User: The target is a MutT-like domain protein from Leifsonia xyli subsp. xyli.

Target sequence: MQQIPYVTALITDASGRILLGRHTRDQLWGTIGGALKTEEDPRLGLSREVFEELSIEVEVGRLLNAHCGPLTTTTYESGDVVNVLALVYECSMTDPAAALTLDETEISEANWFTEA

Starting minibinder: RVKFFRNVMKDAPGPKRFVRRVENLIQEFEDGKVTEDEALEKFYEILFDFEAPILQAPVLIYRFGRVLEEIKAQ

Structure prediction before any mutation:
């Protein structure tokens, strides 16, 4: 079983909303992220993933959580089983008014969710 | 306290059961029946039982931690 590094963005705005994407594969709401490339810096890799999927630039802030365990094990359709070391970063849009353009192969919908 | 969980999980399998288990866990913490660490461990068990996707789990964990902090601040 391979272990891969994964980065994901918890994108918040000044009013305390969280931007989530509805993932095309399972139609469930989640954060924006992906696997790091070989030798890729986690913060730069996260900026890359967010731009690829939402066409926006984010400021990558503090590391909120790093977790790994049975919950981060997944099985791909190929039958491969991988375990993910997940790094969760707090992020904000560099331009809060920027329009989103979704990569619909990854994200079918994007919306802001209120924490409270 | 569970509105965020309801909204995020509405399209997942068993959303009402998920929300009910989270609500019960929050109540156990508020009642002093579990410590913060025990509550977090139980929340991970809930996520595992519901097979939370890798990209959905981070925001659920984040919000759950914020709920515990809100309760401690009361």
């Amino acid at each position: 079983m391979q272990q891969i590094p994964y980065v994901t963005a918890l994108i918040t705005d000044a009013s305390g909303r969280i931007l989530l994407g509805r993932h095309t594969r399972d139609q469930l709401w989640g954060t924006i992220g992906g696997a790091l490339k070989t030798e890729e810096d986690p913060r730069l890799g996260l900026s890359r993933e967010v731009f690829e999927e939402l066409s926006i630039e984010v400021e990558v802030g503090r590391l909120l959580n790093a977790h790994c365990g049975p919950l981060t094990t997944t099985t791909y359709e190929s039958g491969d089983v991988v375990n993910v070391l997940a790094l969760v970063y707090e992020c904000s849009m560099t331009d809060p008014a920027a329009a989103l353009t979704l990569d619909e192969t990854e994200i079918s919908e994007a919306n802001w969710f209120t924490e409270a | 306290r569970v509105k965020f969980f309801r909204n995020v999980m509405k399209d997942a399998p068993g959303p009402k059961r998920f929300v009910r288990r989270v609500e019960n866990l929050i109540q156990e913490f508020e009642d002093g029946k579990v410590t913060e660490d025990e509550a977090l461990e139980k929340f991970y068990e809930i996520l595992f039982d519901f097979e939370a996707p890798i990209l959905q789990a981070p925001v659920l964990i984040y919000r759950f931690g914020r709920v515990l902090e809100e309760i401690k601040a009361q």

Model: All structures and shifts in binding discussed here are predictions, not measurements.

User: The binder's L47, in helix 3, rests against the target's L71. How does L47F look for binding?

Model: Poor; predicted binding deteriorates sharply. F47 still meets L71, but the binder's Y44 loses that residue, I54 loses the target's T74, and L55 gives up a backbone hydrogen bond to the target's T31. The larger ring probably pushes its neighbors out of position.

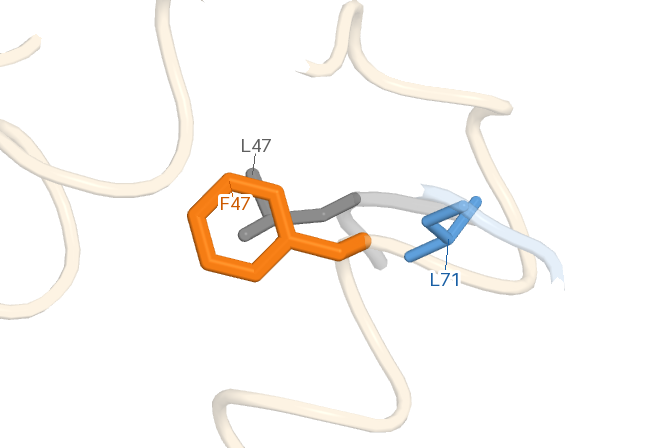
L47F beside the target's L71, with the old side chain gray, the new one orange and the target blue. Dashes in these pictures mark polar contacts in a single prediction; the description keeps to bonds found in a majority of the models.

User: The binder's F4 contacts the target's I18, F113 and E115, A12 grazes its L28, and I54 lies against its T72, T74 and V84. Which way does F4L+A12I+I54F shift affinity?

Model: Downward; affinity likely drops steeply. No reliable bound arrangement emerges, so the contacts cannot show which swap is responsible.

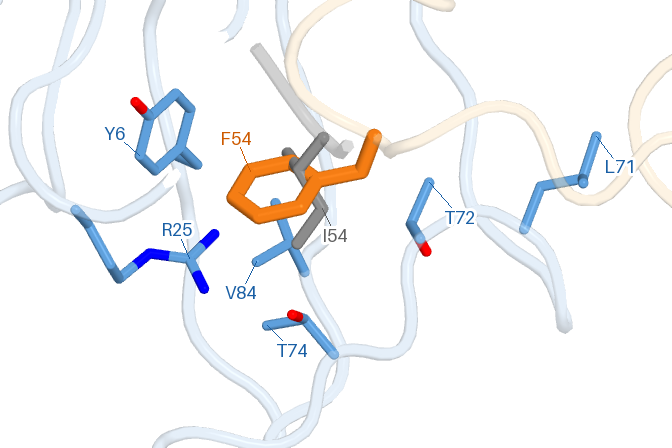
I54F among target residues including T72, T74 and V84.

User: The binder's N7 leans on the target's F113, while loop residues A12 and A52 just reach the target's L28 and L71, respectively. Is N7M+A12F+A52Y predicted to bind more weakly than the start, or more strongly?

Model: Much more weakly, most likely. Its placement on the target is uncertain. Two aromatic rings replacing alanines may crowd the loops, but their effect cannot be separated from that of N7M.

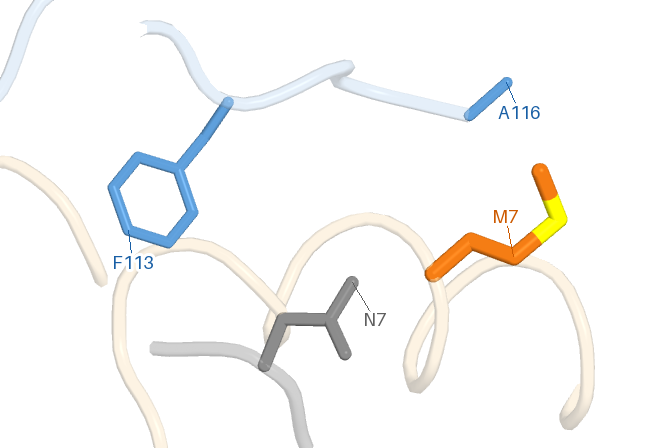
N7M, laid onto the earlier design's pose, near the target's F113 and A116.

User: The binder's L55 touches the target's Y6 and H23 and makes backbone hydrogen bonds with its T31. Y62 covers the target's L10, I18 and L64, and A12 skims its L28. Does A12L+L55K+Y62F weaken or strengthen binding?

Model: It greatly weakens predicted binding, leaving no dependable pose. Partly burying a lysine's charge could be costly, though either other swap may contribute.

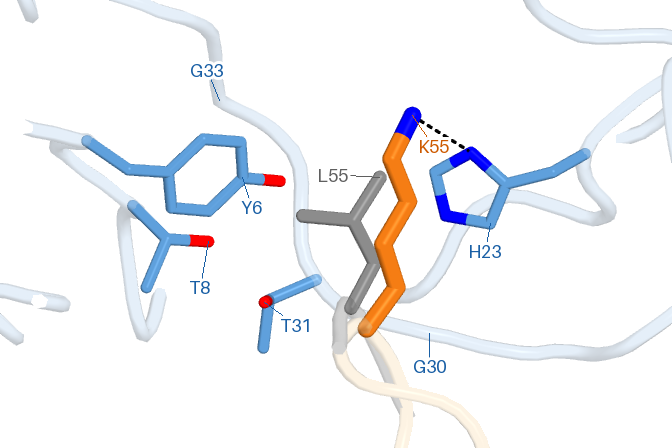
L55K with the target's Y6, H23 and T31.

User: The binder's K3, in helix 1, brushes the target's A116. How does K3E look?

Model: Unremarkable, with predicted binding about unchanged. E3 makes no lasting target contact, so the charge reversal is probably too peripheral to matter. The starting design remains the current lead.

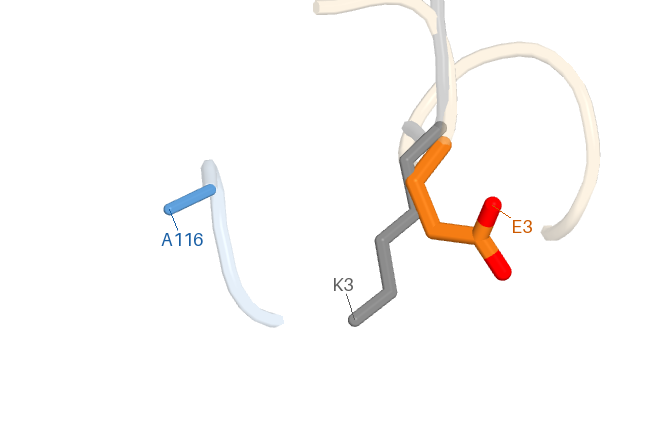
K3E near the target's A116.

User: Back to the binder's L55, in helix 4, which meets the target's Y6, H23 and T31. Predict the direction in which L55Y shifts affinity.

Model: Upward; affinity likely rises. Y55 keeps the H23 contact and the backbone hydrogen bonds with T31. It leaves Y6, but now lies against the target's D26 and hydrogen-bonds to it. Tyrosine seems to suit this partly polar site, offering a ring for packing and a hydroxyl for the carboxylate. That apparently outweighs the binder's I54 losing the target's T74 and Q56 no longer nestling against the target's W29. This variant becomes the current lead.

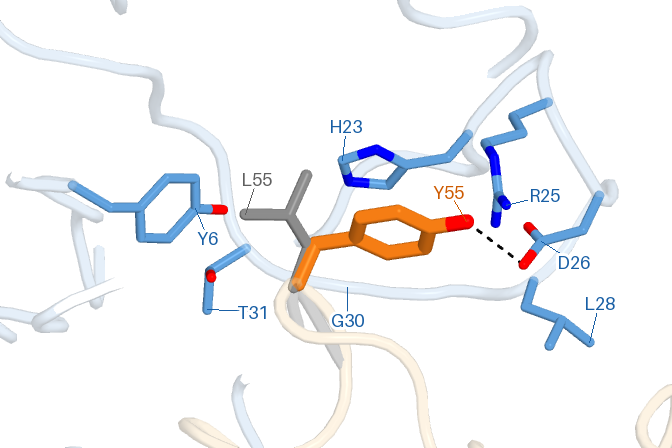
L55Y with the target's Y6, H23, D26 and T31.

User: The binder's E30, in helix 2, has no stable contact with the target. Would E30R be expected to bind more weakly than the current lead, or more strongly?

Model: Probably neither; they are roughly equal. R30 also stays clear of the target, which presumably makes its charge unimportant.

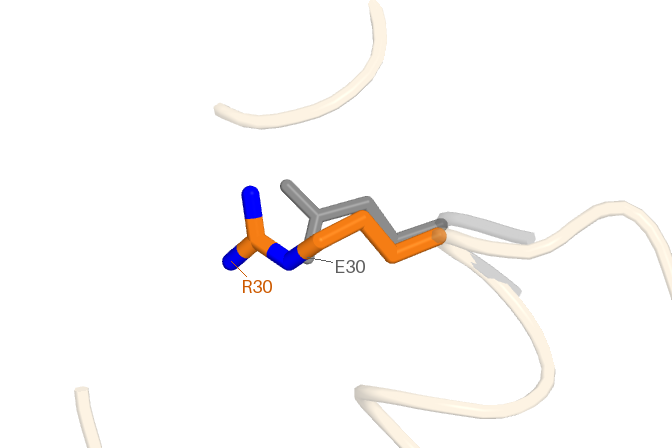
E30R, with no target residue close enough to draw.

User: The binder's A12 only grazes the target's L28. Does A12R weaken or strengthen binding?

Model: It weakens binding in the prediction. R12 actually makes fuller contact with L28, so the contacts alone do not explain the loss. One possibility is the cost of holding a charged group beside a hydrophobic side chain.

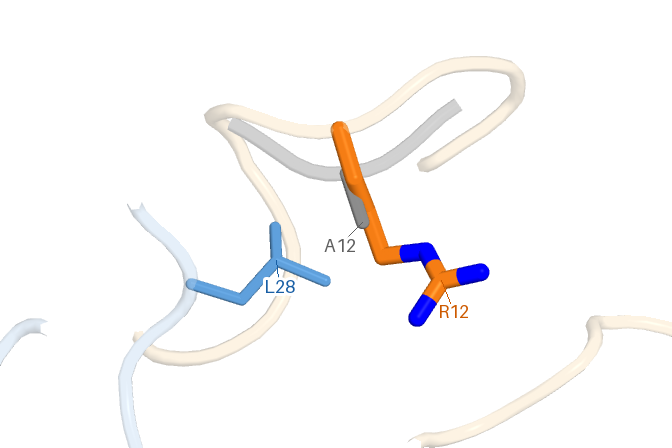
A12R beside the target's L28.

User: In the current lead, N7 touches the target's F113, I54 meets its Y6, T72 and V84, and Q56 hydrogen-bonds to its W29 backbone. How does N7E+I54L+Q56M look?

Model: Unremarkable; computed binding hardly moves. E7 and L54 keep the same partners, while M56 exchanges the hydrogen bond for contact with the target's L28. The new interactions seem worth about as much as the old.

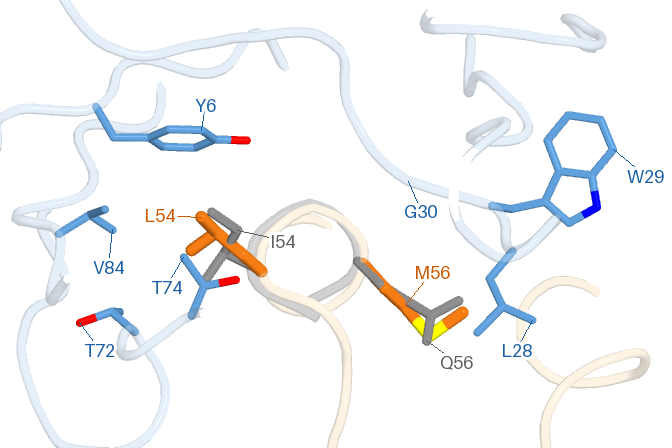
I54L+Q56M with the target's Y6, L28, W29, T72 and V84.

User: Which way does Q56M alone shift affinity, given that glutamine's bond to the target's W29 backbone?

Model: Neither direction; affinity is likely unchanged. M56 again settles against the target's L28, and this hydrophobic contact plausibly offsets the lost hydrogen bond. The current lead still carries only L55Y.

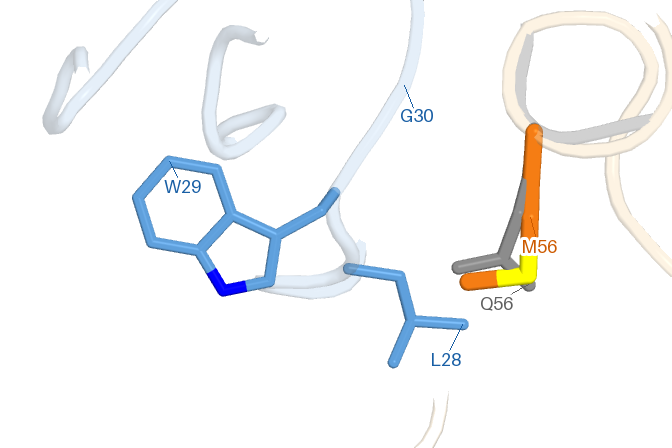
Q56M with the target's L28, W29 and G30.

User: The binder's P58, in helix 4, sits against the target's T8 and V88. I54 still meets the target's Y6, T72 and V84, and Q56 its W29. Is I54L+Q56M+P58A predicted to bind more weakly or more strongly?

Model: More strongly, most likely. L54 retains only Y6, M56 touches the target's L28, and A58 just skims its T8, T31 and V88. These sparser contacts do not explain the gain. Replacing a rigid proline may let the helix settle better, but this round does not isolate P58A. All three swaps join L55Y in the current lead.

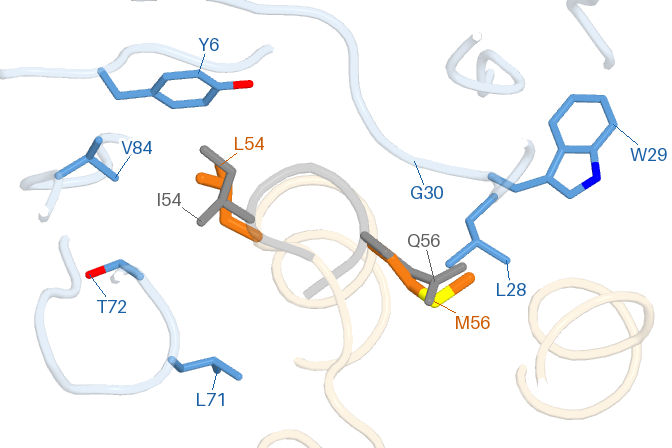
I54L+Q56M with target residues including Y6, L28 and L71.

User: The binder's F48, in helix 3, rests on the target's P70, while loop residues P13 and T35 have no regular target partner. Does P13K+T35S+F48R weaken or strengthen binding?

Model: Neither; modelled binding is steady. R48 lies against the target's L71 instead, the binder's I61 picks up the target's H67, and K13 and S35 remain unengaged. The new contacts may compensate for losing P70. These swaps are not kept.

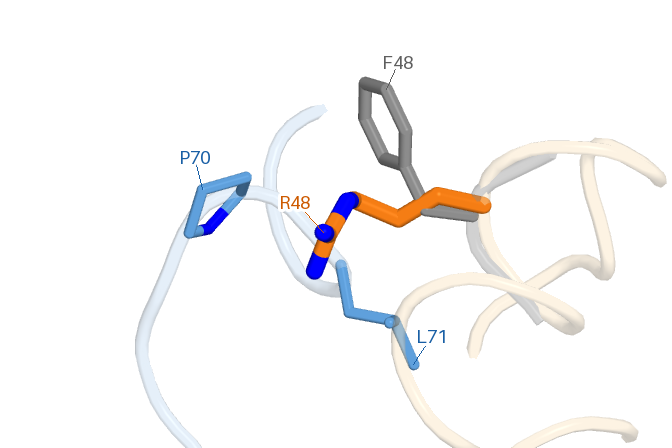
F48R with the target's P70 and L71.

User: The binder's N7 still leans on the target's F113. How does N7E look by itself?

Model: Unremarkable, with expected binding about the same. E7 keeps that contact, which apparently does not need an amide. This variant differs from the earlier N7E+I54L+Q56M one only by P58A, indirectly suggesting that replacing the proline matters to the current lead's gain.

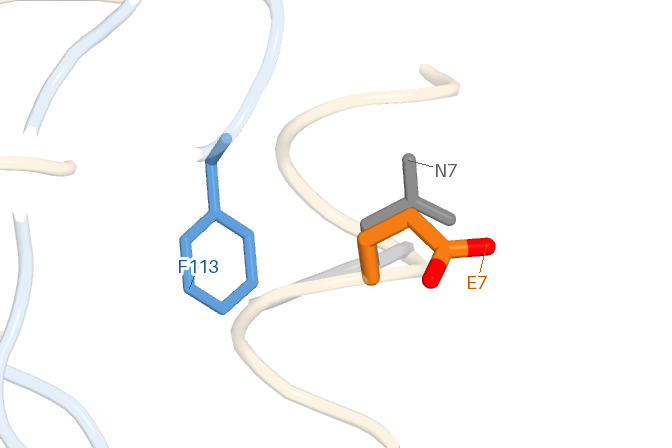
N7E beside the target's F113.

User: With the binder's N7 on the target's F113, and A12 and A52 brushing its L28 and L71, predict the direction for N7D+A12G+A52V.

Model: Neither direction; affinity likely holds. D7 stays on F113, G12 and V52 remain at the fringe, and the binder's I61 gains the target's H67. Small residues may fit these loops more easily than the earlier aromatics, though both rounds mix several swaps. The current lead stands.

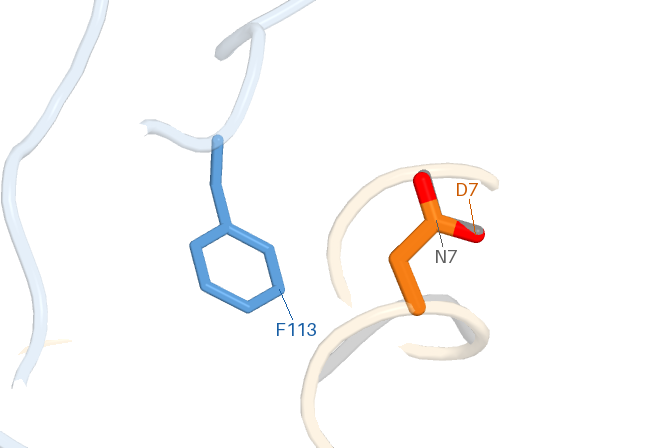
N7D beside the target's F113.

User: The binder's V59, in helix 4, fits against the target's I18 and L20. Would V59L be expected to bind more weakly or more strongly?

Model: More weakly, most likely. L59 keeps L20 but loses I18. The binder's Y62 also loses I18, and its F4 parts from the target's F113. The longer side chain probably wedges this hydrophobic cluster apart where compact valine fits.

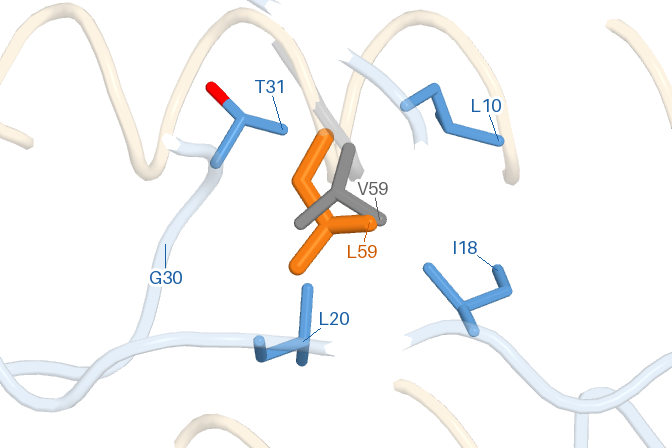
V59L with the target's L10, I18 and L20.

User: The binder's V8 touches the target's F113, F48 its P70, and Y62 its L10, I18 and L64. Does V8W+F48Y+Y62F weaken or strengthen binding?

Model: It weakens predicted binding severely, and no trustworthy complex emerges. Tryptophan may be too large for the space beside F113. Y62F also appears in an earlier steep loss, but never alone, so the role of its missing hydroxyl is unresolved.

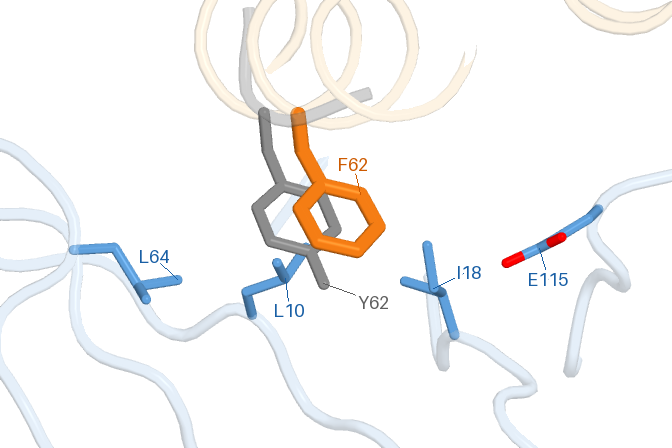
Y62F with the target's L10, I18, L64 and E115.

User: The binder's F4 contacts the target's I18, F113 and E115, V8 shares F113, and R66 forms a salt bridge with E115. How does F4Y+V8S+R66E look?

Model: Poor; computed binding deteriorates greatly, and the binder cannot be placed with confidence. E66 would face a like charge, and the other swaps add polarity to a hydrophobic patch. Any of them could contribute.

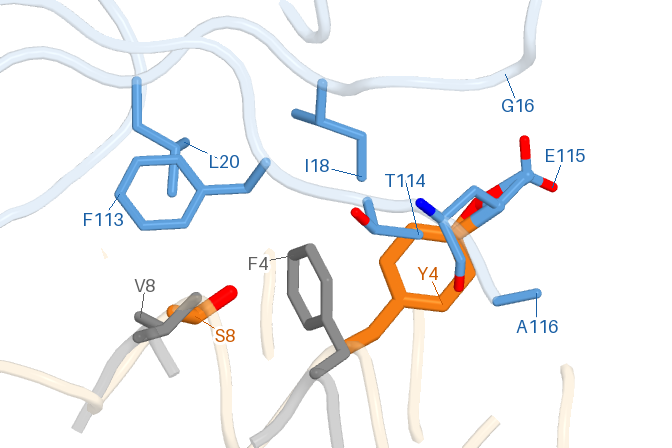
F4Y+V8S with the target's I18, F113 and E115.

User: The binder's G14 sits in a loop without a consistent target contact. Which way does G14N shift affinity?

Model: Neither way; affinity is likely unchanged. N14 finds no target partner either, which probably explains the indifference.

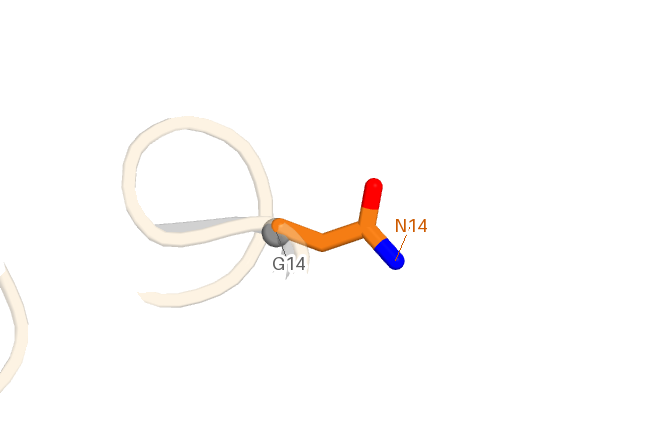
G14N, with no target residue near enough to show.

User: Which design comes out best overall?

Model: The current lead, L55Y+I54L+Q56M+P58A. It is predicted to bind far better than the start, and its interface is modelled with confidence.

Final sequence: RVKFFRNVMKDAPGPKRFVRRVENLIQEFEDGKVTEDEALEKFYEILFDFEAPLYMAAVLIYRFGRVLEEIKAQ

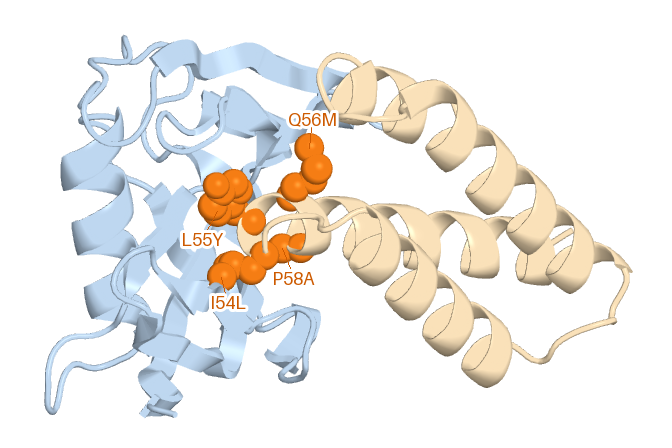
The whole final complex, with the target pale blue, the binder pale orange and the side chains that differ from the start as orange spheres.

User: What does this target want from a binder?

Model: The predictions favor an interface centered on the binder's helix 4. Position 55 does best with tyrosine, which hydrogen-bonds to the target's D26 while its backbone pairs with the target's T31. Compact V59 and aromatic Y62 cover the target's L10, I18, L20 and L64. Alanine appears preferable to proline at 58, at least alongside L54 and M56, and position 56 accepts glutamine or methionine.

Around that core, the favored design keeps hydrophobic F4 and V8 on the target's F113, and L47 and F48 on its L71 and P70. The binder's R63 and R66 form salt bridges with the target's E115, and D11 with its R22, although no round isolates their value.

The predictions argue against extra bulk in the form of phenylalanine at binder position 47 or leucine at 59, and against arginine at 12. More tentatively, since those swaps come in groups, they disfavor large residues at 8, 12 and 52, lysine at 55 and an acid at 66. Swaps at the peripheral positions 3, 13, 14, 30 and 35, or an acid at 7, leave predicted binding about the same.